A methionine sits on a helix of the bacterial large ribosomal subunit protein uL1, its long, oily side chain set among glycines that have no side chains at all. It marks the site for the nanobody we follow here. The structures and the effect of every mutation are computed predictions, not measurements.

The target, uL1: MAKKHSKRYQELLKKIDKDVYNLKEAAEKVKELKSAKFDETVELALKLGVDPRHADQMIRGSVVLPHGTGKTVKVAVLAKGAKADEAKEAGADIVGEEEVLEMIQNGNLDFDILIATPDMMGKLGRFGKILGPKGLMPNPKTGTVTMDVAQAVKNAKAGQVNFRVDKKGNMHVGIGKASFDAEKIYENAVAFIEKINKMKPASAKGRYIQNAALSLTMSPSVKLDVNELTEYK

The starting nanobody: QVQLQESGGGLVQAGGSLRLSCAASGTIVSIYAFGWYRQAPGKQREWVAGIFDSGDIFYADFVKGRFTISRDNAKNTVFLQMNSLKPEDTAVYYCNREGYRPGEKPAPWGKGTQVTVSS

Folding the sequences together gives this model.
């Protein structure tokens, strides 16, 4: 976080009149924090009390949000033969084997989600440095490695969000747009938090959700009541 | 350095069962994706089943519940239990590590193990 705040940011800070908001209040408050010329993304940030170096404490997966994300999603599918045809019929934007691999090798990542059939994953391993930091590496836990490519494409187009906790226990996910009604932001956040709570590892000790915040792309964060969040199941 | 040794093949009547083993050295089966492949004479090698480091498992459509992939991390070994075998399953079976980490070279193919299913 930069120590210097713009006049715009300082004006937004004045609108935040509580240290902690319940989720419904936070959804309403972030809409008041609109300031950019574009339709800003609503981001939910969580700090989880897990150690992701242990496989049983890694939090990685996906959830389809009830109101979508508001983002038009470009879907690439790495597959061949009948699975490639299946992906095209389901509405994937970019489909193939050599074409997709060449795009990735050239750094042309003009897609938001990459889905792959399991037989193709051996061909993606060398691109970990390109795909990994961008969150584009397909994975079975997010449903982006699958034999059912049609369903994966449908989920991606319907507003599926993929998530993964970082090594420090932090997680960030887009759950909507500033233009959404506050009720839609709230319901999307509840759906995401319910999924996260269901994934709590048995081996995790202490508080699972340690910190949480809601924000727009260019706004200050609105801190959430973590005790409330543990109640969604 | 990476070596993969397939075993457990043989001649079996249709409807029979075989259990294939893939003993790995120079790599760790629990932290990579591993797959079984097969190649019939005059045909291209085709993917059969895979097991990911996460434990997630996938099968090619033609398996239709007849095969089960598994691993024993203590023995550093991947298995393919094949039940209800058909003559069309006749092939040389290979395992391989699917290159999942940045910058790694593909693991070399082993010699494979012959599976022959008589009618």
């Amino acid at each position: 976080m930069a120590k210097k705040h713009s006049k715009r940011y300082q004006e937004l800070l004045k609108k935040i009149d509580k240290d902690v908001y319940n989720l419904k209040e936070a959804a309403e408050k972030v809409k008041e924090l609109k300031s950019a010329k574009f339709d800003e993304t609503v981001e939910l940030a969580l700090k989880l009390g897990v150690d992701p170096r242990h496989a049983d404490q890694m939090i990685r997966g996906s959830v389809v949000l009830p109101h979508g994300t508001g983002k038009t999603v470009k879907v690439a599918v790495l597959a061949k033969g009948a699975k490639a045809d299946e992906a095209k019929e389901a509405g994937a934007d970019i489909v193939g084997e050599e074409e997709v691999l060449e795009m990735i090798q050239n750094g042309n990542l003009d897609f938001d989600i990459l889905i792959a059939t399991p037989d193709m994953m051996g061909k993606l391993g060398r691109f970990g440095k390109i795909l990994g930091p961008k969150g584009l590496m397909p994975n079975p836990k997010t449903g982006t490695v699958t034999m059912d490519v049609a369903q994966a494409v449908k989920n991606a187009k319907a507003g599926q969000v993929n998530f993964r906790v970082d090594k420090k226990g932090n997680m960030h996910v887009g759950i909507g747009k500033a233009s959404f009604d506050a009720e839609k932001i709230y319901e999307n956040a509840v759906a995401f938090i319910e999924k996260i709570n269901k994934m709590k590892p048995a081996s995790a000790k202490g508080r699972y959700i340690q910190n949480a915040a809601l924000s727009l792309t260019m706004s200050p964060s609105v801190k959430l009541d973590v005790n409330e969040l543990t109640e969604y199941k | 350095q990476v070596q993969l040794q397939e075993s457990g093949g043989g001649l079996v009547q249709a409807g029979g069962s075989l259990r294939l083993s893939c003993a790995a050295s120079g790599t760790i089966v629990s932290i990579y994706a591993f797959g079984w492949y097969r190649q019939a004479p005059g045909k291209q090698r085709e993917w059969v089943a895979g097991i990911f480091d996460s434990g997630d498992i996938f099968y090619a459509d033609f398996v239709k519940g007849r095969f089960t992939i598994s691993r024993d991390n203590a023995k550093n070994t991947v298995f393919l239990q094949m039940n209800s075998l058909k003559p069309e399953d006749t092939a040389v079976y290979y395992c391989n590590r699917e290159g999942y980490r940045p910058g790694e070279k593909p693991a070399p193919w082993g010699k494979g193990t012959q599976v022959t299913v008589s009618s």

Residues are numbered sequentially along each chain, not by an antibody scheme, which makes that methionine M121. At the start, the binder's CDR3 loop lies along the target's M121, G125, G128 and K129. Binder residues F52 and F58 in CDR2, with W47 in the framework, cover a mostly nonpolar patch around the target's P118, P140 and V145. The binder's D56 and D61 form salt bridges with the target's K141 and K83, respectively.

Each mutant is made from, and compared with, the best design so far: the working design.

## Mutant 1: E98Y

The binder's E98, in CDR3, only grazes the target's P118, M121 and G122. Does E98Y damage the interface?

Result: No, it is predicted to benefit binding, and E98Y enters the working design. The tyrosine rests against M121 and G122. An aromatic ring probably suits this uncharged surface better than a carboxylate, which prefers water.

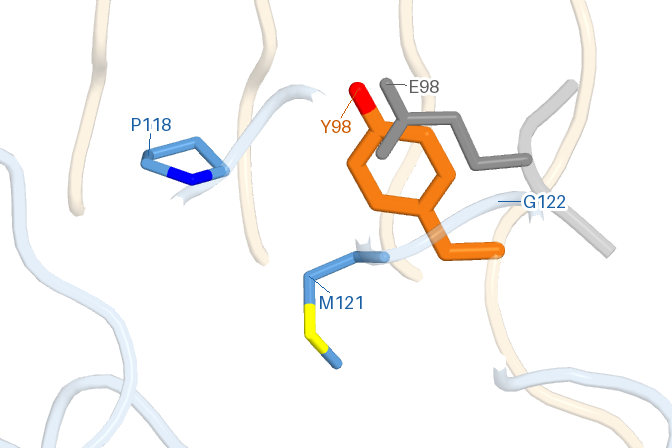
E98Y beside the target's P118, M121 and G122, with the old side chain in gray, the new one in orange and target residues in blue. Throughout, dashed lines are the polar contacts of just the one model drawn; the description keeps to bonds found in a majority of the models.

## Mutant 2: R101K

Further along CDR3, R101 makes no lasting contact with the target. Would you keep R101K or drop it?

Result: Either way, predicted binding doesn't shift, so R101 stays. Lysine finds no steady partner either, and trading one unengaged positive side chain for another probably changes little.

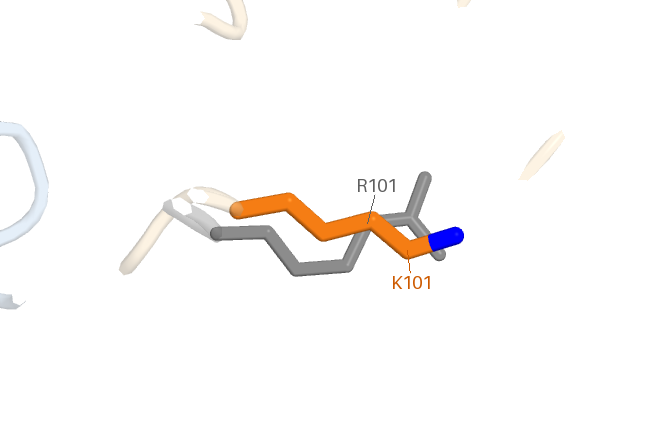
R101K, with the old binder laid onto the new pose and no target residue near enough to draw.

## Mutant 3: G99D

In the working design, G99 of CDR3 lightly touches the target's G125. How should G99D rank?

Result: Above the working design in predicted binding, so it is carried forward. The aspartate brushes the target's M121 and G125, and the binder's W47 regains its starting contact with the target's M147. No salt bridge appears, and these modest changes don't clearly explain the gain.

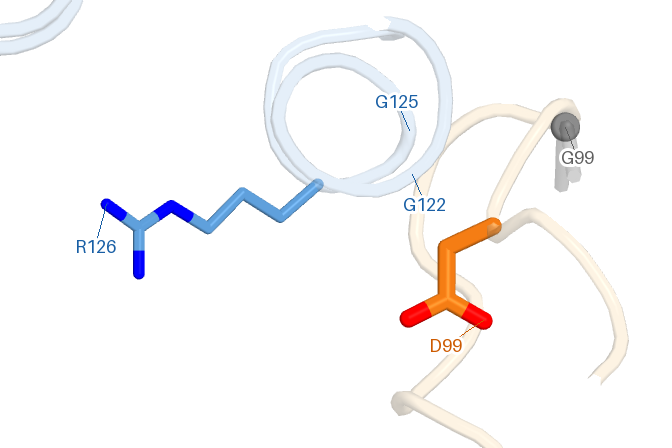
G99D with the target's G122, G125 and R126.

## Mutant 4: R101K alongside D99

With D99 now in CDR3, R101 still has no steady target contact. How does R101K compare with the working design this time?

Result: It matches it closely in predicted affinity, and R101 again stays. The lysine just reaches the target's G125, apparently too lightly to matter.

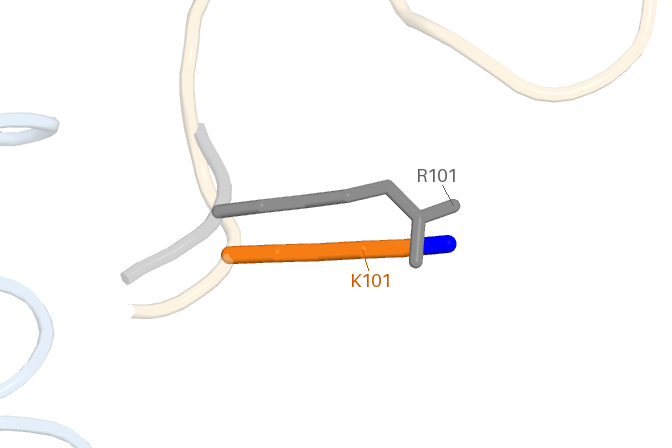
R101K, with no target residue close enough to be shown.

## Mutant 5: Y98G

The binder's Y98 now leans on the target's M121. Is Y98G likely to strengthen binding?

Result: No, it is predicted to weaken it, and Y98 stays. The glycine makes a backbone-to-backbone hydrogen bond with the target's G122, but that seems a poor exchange for a ring against methionine.

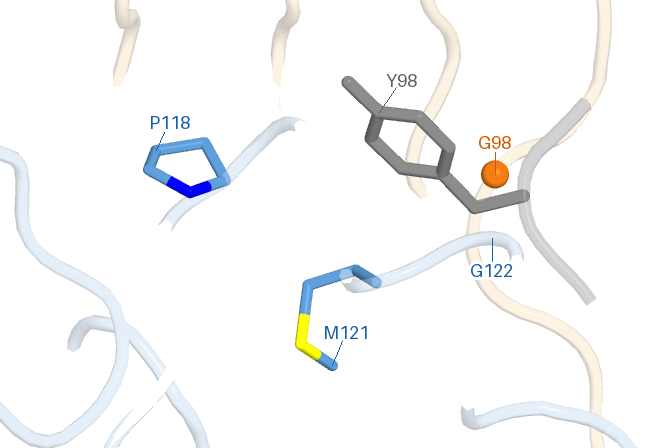
Y98G with the target's P118, M121 and G122.

## Mutant 6: Y98F

Y98F takes only the hydroxyl from the same CDR3 tyrosine, which lies against the target's M121. Would ordering it give you a better binder?

Result: No, the prediction is an equivalent binder, so the working design keeps Y98. Phenylalanine also sits on M121. Taken with the glutamate and glycine results, this suggests that the ring is the useful part.

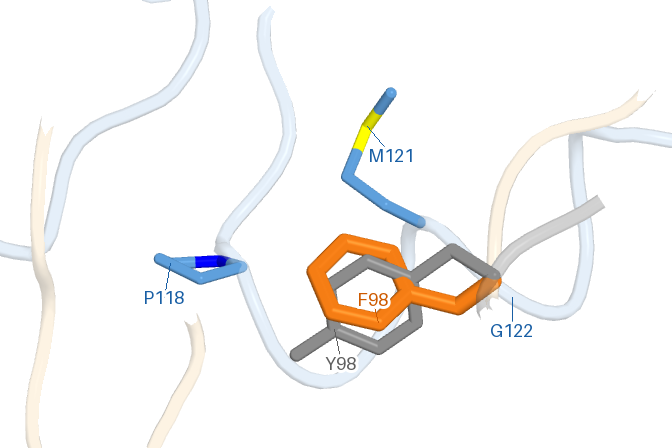
Y98F next to the target's P118, M121 and G122.

## Mutant 7: Y100F

Another CDR3 tyrosine, Y100, only skims the target's G125 at this stage. Does Y100F harm the interface?

Result: No, binding is expected to hold, and Y100 stays. The phenylalanine settles against the target's G125 and R126 with no clear gain. In this design, the hydroxyl appears dispensable.

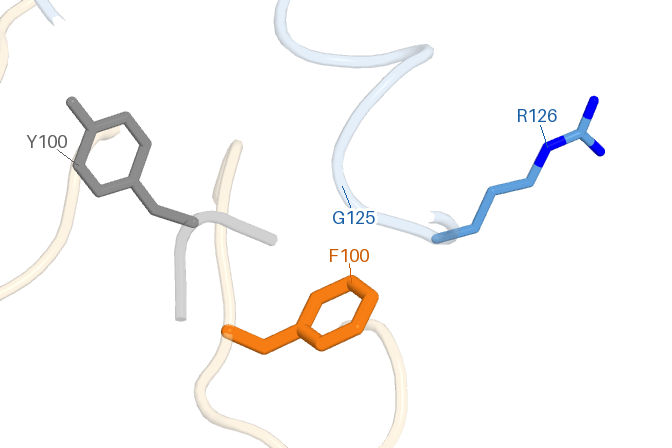
Y100F with the target's G125 and R126, the old binder laid onto the new pose.

## Mutant 8: S54D

In CDR2, the small, polar S54 sits against the target's K141. Is S54D one to keep or to drop?

Result: Drop it; predicted binding suffers badly. The mutant cannot be placed on the target with confidence, so there are no reliable contacts to explain why. An aspartate near a lysine looks attractive on paper, but this spot may not accept something larger than serine.

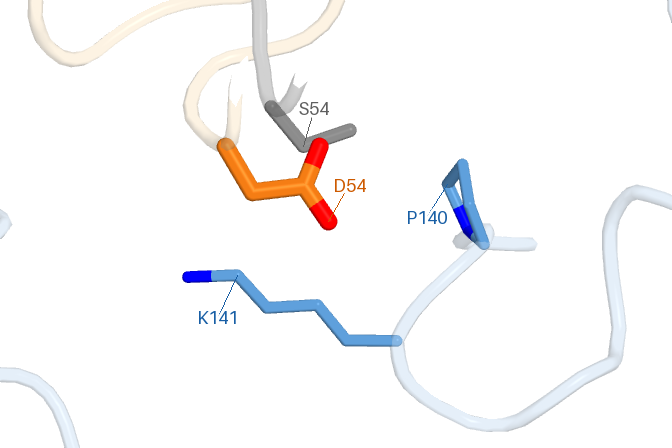
S54D with the target's P140 and K141.

## Mutant 9: D56N

Nearby in CDR2, D56 rests on the target's P140. Where does D56N, which removes the charge but keeps the shape, rank against the working design?

Result: Level with it in predicted binding, so D56 stays. Asparagine rests on P140 too, suggesting that the negative charge is not essential here.

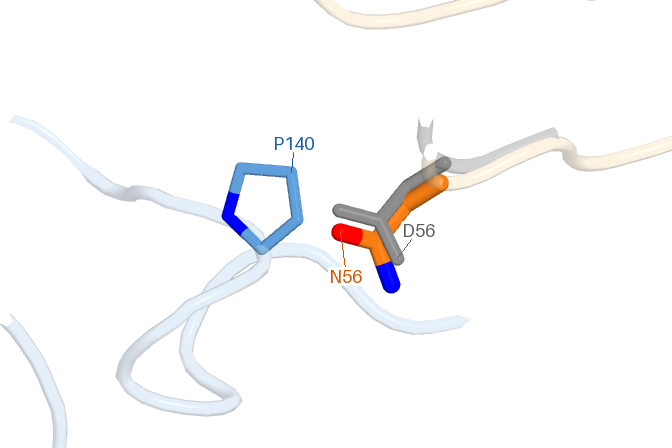
D56N beside the target's P140.

## Mutant 10: F52I

The ring of F52, in CDR2, touches the target's M121, P140 and V145. How does F52I compare in affinity?

Result: It is predicted to fall far short of the working design, and F52 stays. No trustworthy bound arrangement emerges. Isoleucine is hydrophobic too, but its shorter, branched side chain probably cannot span these residues as a flat ring does.

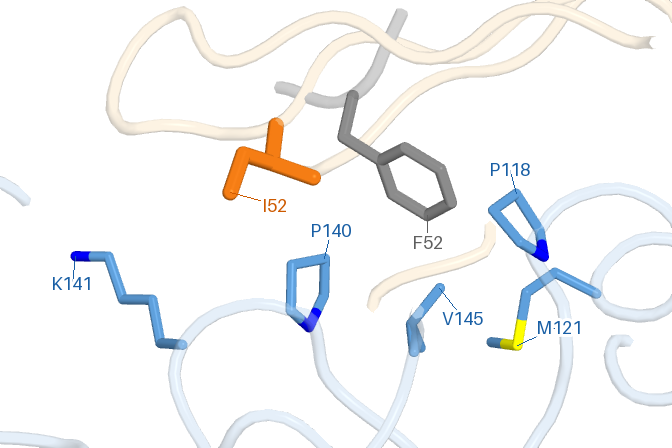
F52I among the target's P118, M121, P140, K141 and V145.

## Mutant 11: F58S

The other CDR2 phenylalanine, F58, lies over the target's P118, P140 and V145. Is F58S likely to tighten binding?

Result: No, it is predicted to weaken it greatly, so F58 stays. Where this mutant would sit is uncertain. Aromatic rings stack well against prolines, and a small polar serine would likely leave this nonpolar patch uncovered.

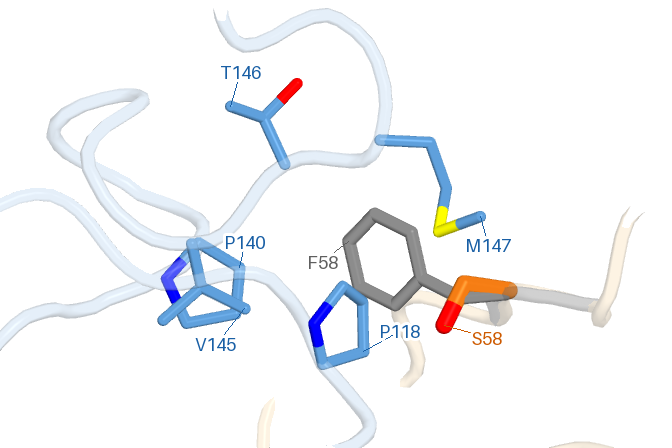
F58S laid onto the earlier design's pose, with the target's P118, P140, V145, T146 and M147.

## Mutant 12: G103Y

Back in CDR3, G103 makes glancing contact with the target's K129. Would ordering G103Y get you a better binder than you have now?

Result: No, it is modelled as an equivalent binder, and G103 stays. The tyrosine makes no steady contact with the target, so its ring presumably has nothing to contribute.

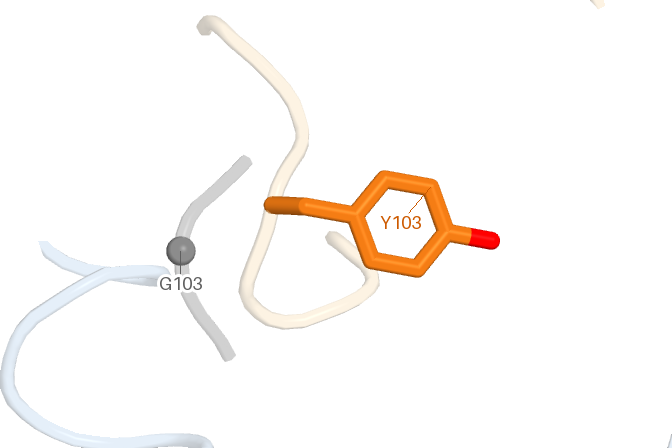
G103Y, with the old binder laid onto the new pose and no target residue within drawing range.

## Mutant 13: A33L

In CDR1, A33 has no consistent contact with the target. Does A33L damage the interface?

Result: No, it is predicted to benefit binding greatly, and A33L joins the working design. The leucine itself only grazes the target's M121, but contacts shift elsewhere. The binder's Y32 gains hydrogen bonds to the target's N139 and P138 backbone, and the binder's Y100 gains one to the backbone of M121. Meanwhile, binder residues W47 and Y98 lose their packing on the target's M147 and M121, respectively. The leucine may fill a gap and so reseat the loops around it.

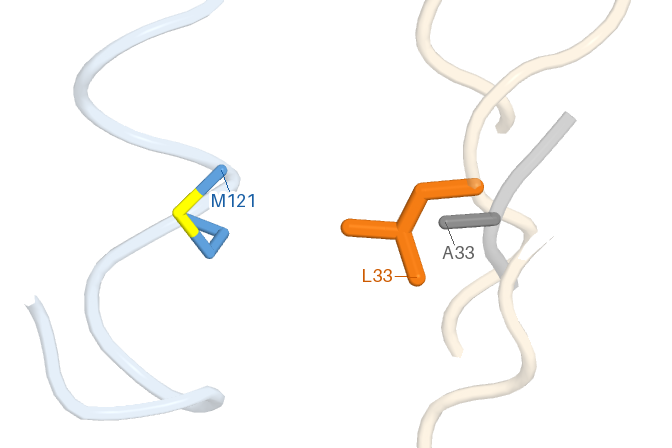
A33L beside the target's M121.

## Mutant 14: S54H

In the new working design, S54 of CDR2 still touches the target's K141. Would you keep S54H or drop it?

Result: Drop it; computed binding suffers greatly. The histidine still meets K141, the binder's D56 now lies against that lysine too, and the binder's W47 returns to the target's M147. But the new hydrogen bonds from the binder's Y32 and Y100 vanish. With aspartate also faring badly here, the likely lesson is that larger side chains disturb the fit.

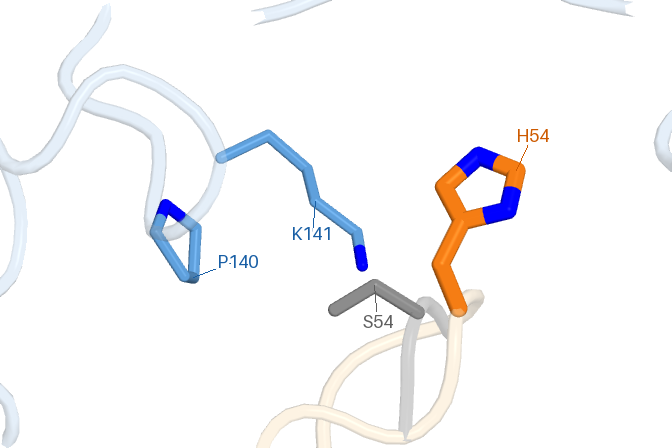
S54H with the target's P140 and K141.

## Mutant 15: L33W

The binder's L33 is in light contact with the target's M121. How should the bulkier L33W rank?

Result: Far below the working design in predicted binding, so L33 stays. Tryptophan presses on the target's M121 and G122, and binder residues W47 and Y98 pick up the target's M147 and G125, respectively. However, the binder's Y100 loses its hydrogen bond and its packing on the target's M121 and L124. Alanine seems too small for this spot, and tryptophan large enough to displace Y100.

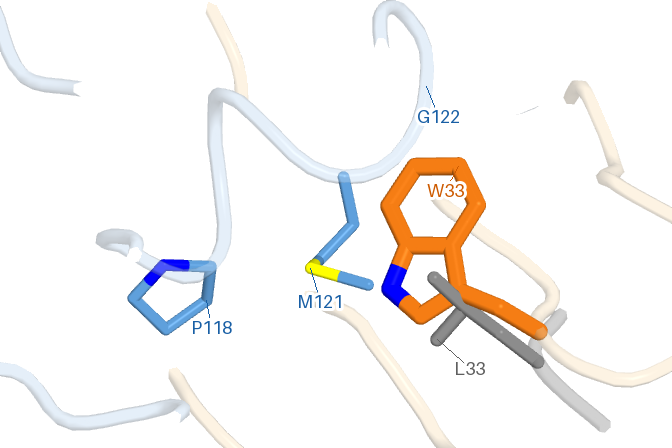
L33W with the target's P118, M121 and G122.

## Mutant 16: Y100D

By now Y100 of CDR3 nestles against the target's M121, L124, G125 and M137, and hydrogen-bonds to the M121 backbone. Would ordering Y100D give you a better binder?

Result: No, the prediction is a far worse binder, and Y100 stays. Of those contacts, aspartate keeps only M137, and the binder's P106 loses its packing on G125. A short, charged side chain is probably a poor substitute for a ring among methionines and leucine.

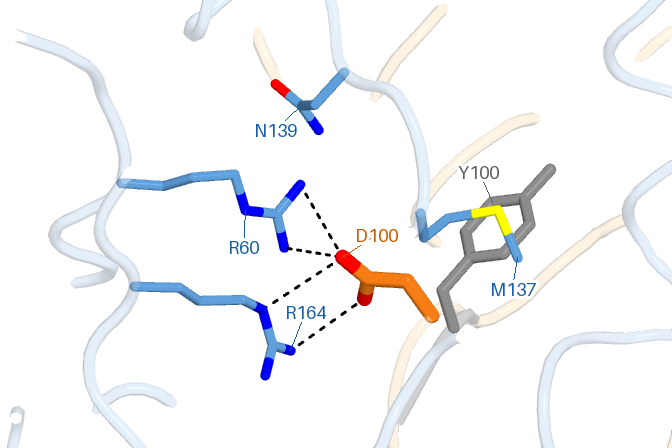
Y100D with the target's R60, M137, N139 and R164, the old binder laid onto the new pose.

## The final design

The best design is A33L+E98Y+G99D. It is predicted to bind far better than the starting nanobody, and its interface is modelled with confidence.

Its sequence: QVQLQESGGGLVQAGGSLRLSCAASGTIVSIYLFGWYRQAPGKQREWVAGIFDSGDIFYADFVKGRFTISRDNAKNTVFLQMNSLKPEDTAVYYCNRYDYRPGEKPAPWGKGTQVTVSS

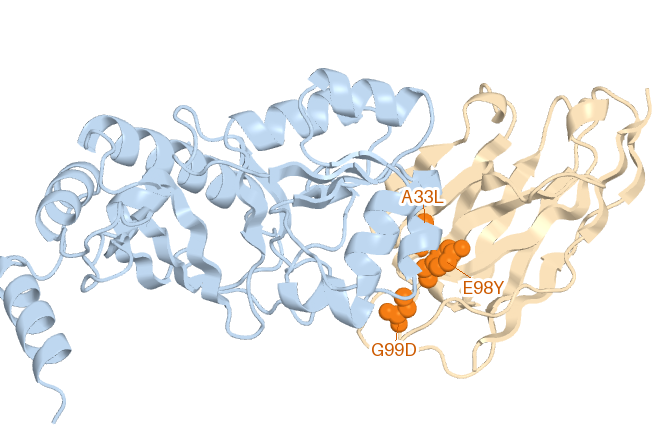
The whole final complex, with the target in pale blue, the binder in pale orange and the side chains of A33L+E98Y+G99D as orange spheres.

## What this target wants

The predictions favor aromatic rings on the site's nonpolar surfaces. The binder's F52 and F58 cover the patch formed by the target's P118, P140 and V145, and neither isoleucine at 52 nor serine at 58 can stand in. Along the target's M121 helix, they favor rings at binder positions 98 and 100. Phenylalanine matches tyrosine at both, though those comparisons come before A33L and the hydrogen bond that Y100 then gains. The binder's Y32, W47, P102 and P106 also line the final interface, but no mutant tests them.

Around the rings, the predictions favor a medium-sized leucine at binder position 33, a small serine at 54 and, for unclear reasons, aspartate over glycine at 99. They are indifferent to the mutations tried at 56, 101 and 103.

They argue against glycine or glutamate at binder position 98, aspartate at 100, aspartate or histidine at 54, and tryptophan at 33. A larger side chain can touch more of this target and still lower predicted binding, apparently by unseating a well-placed neighbor.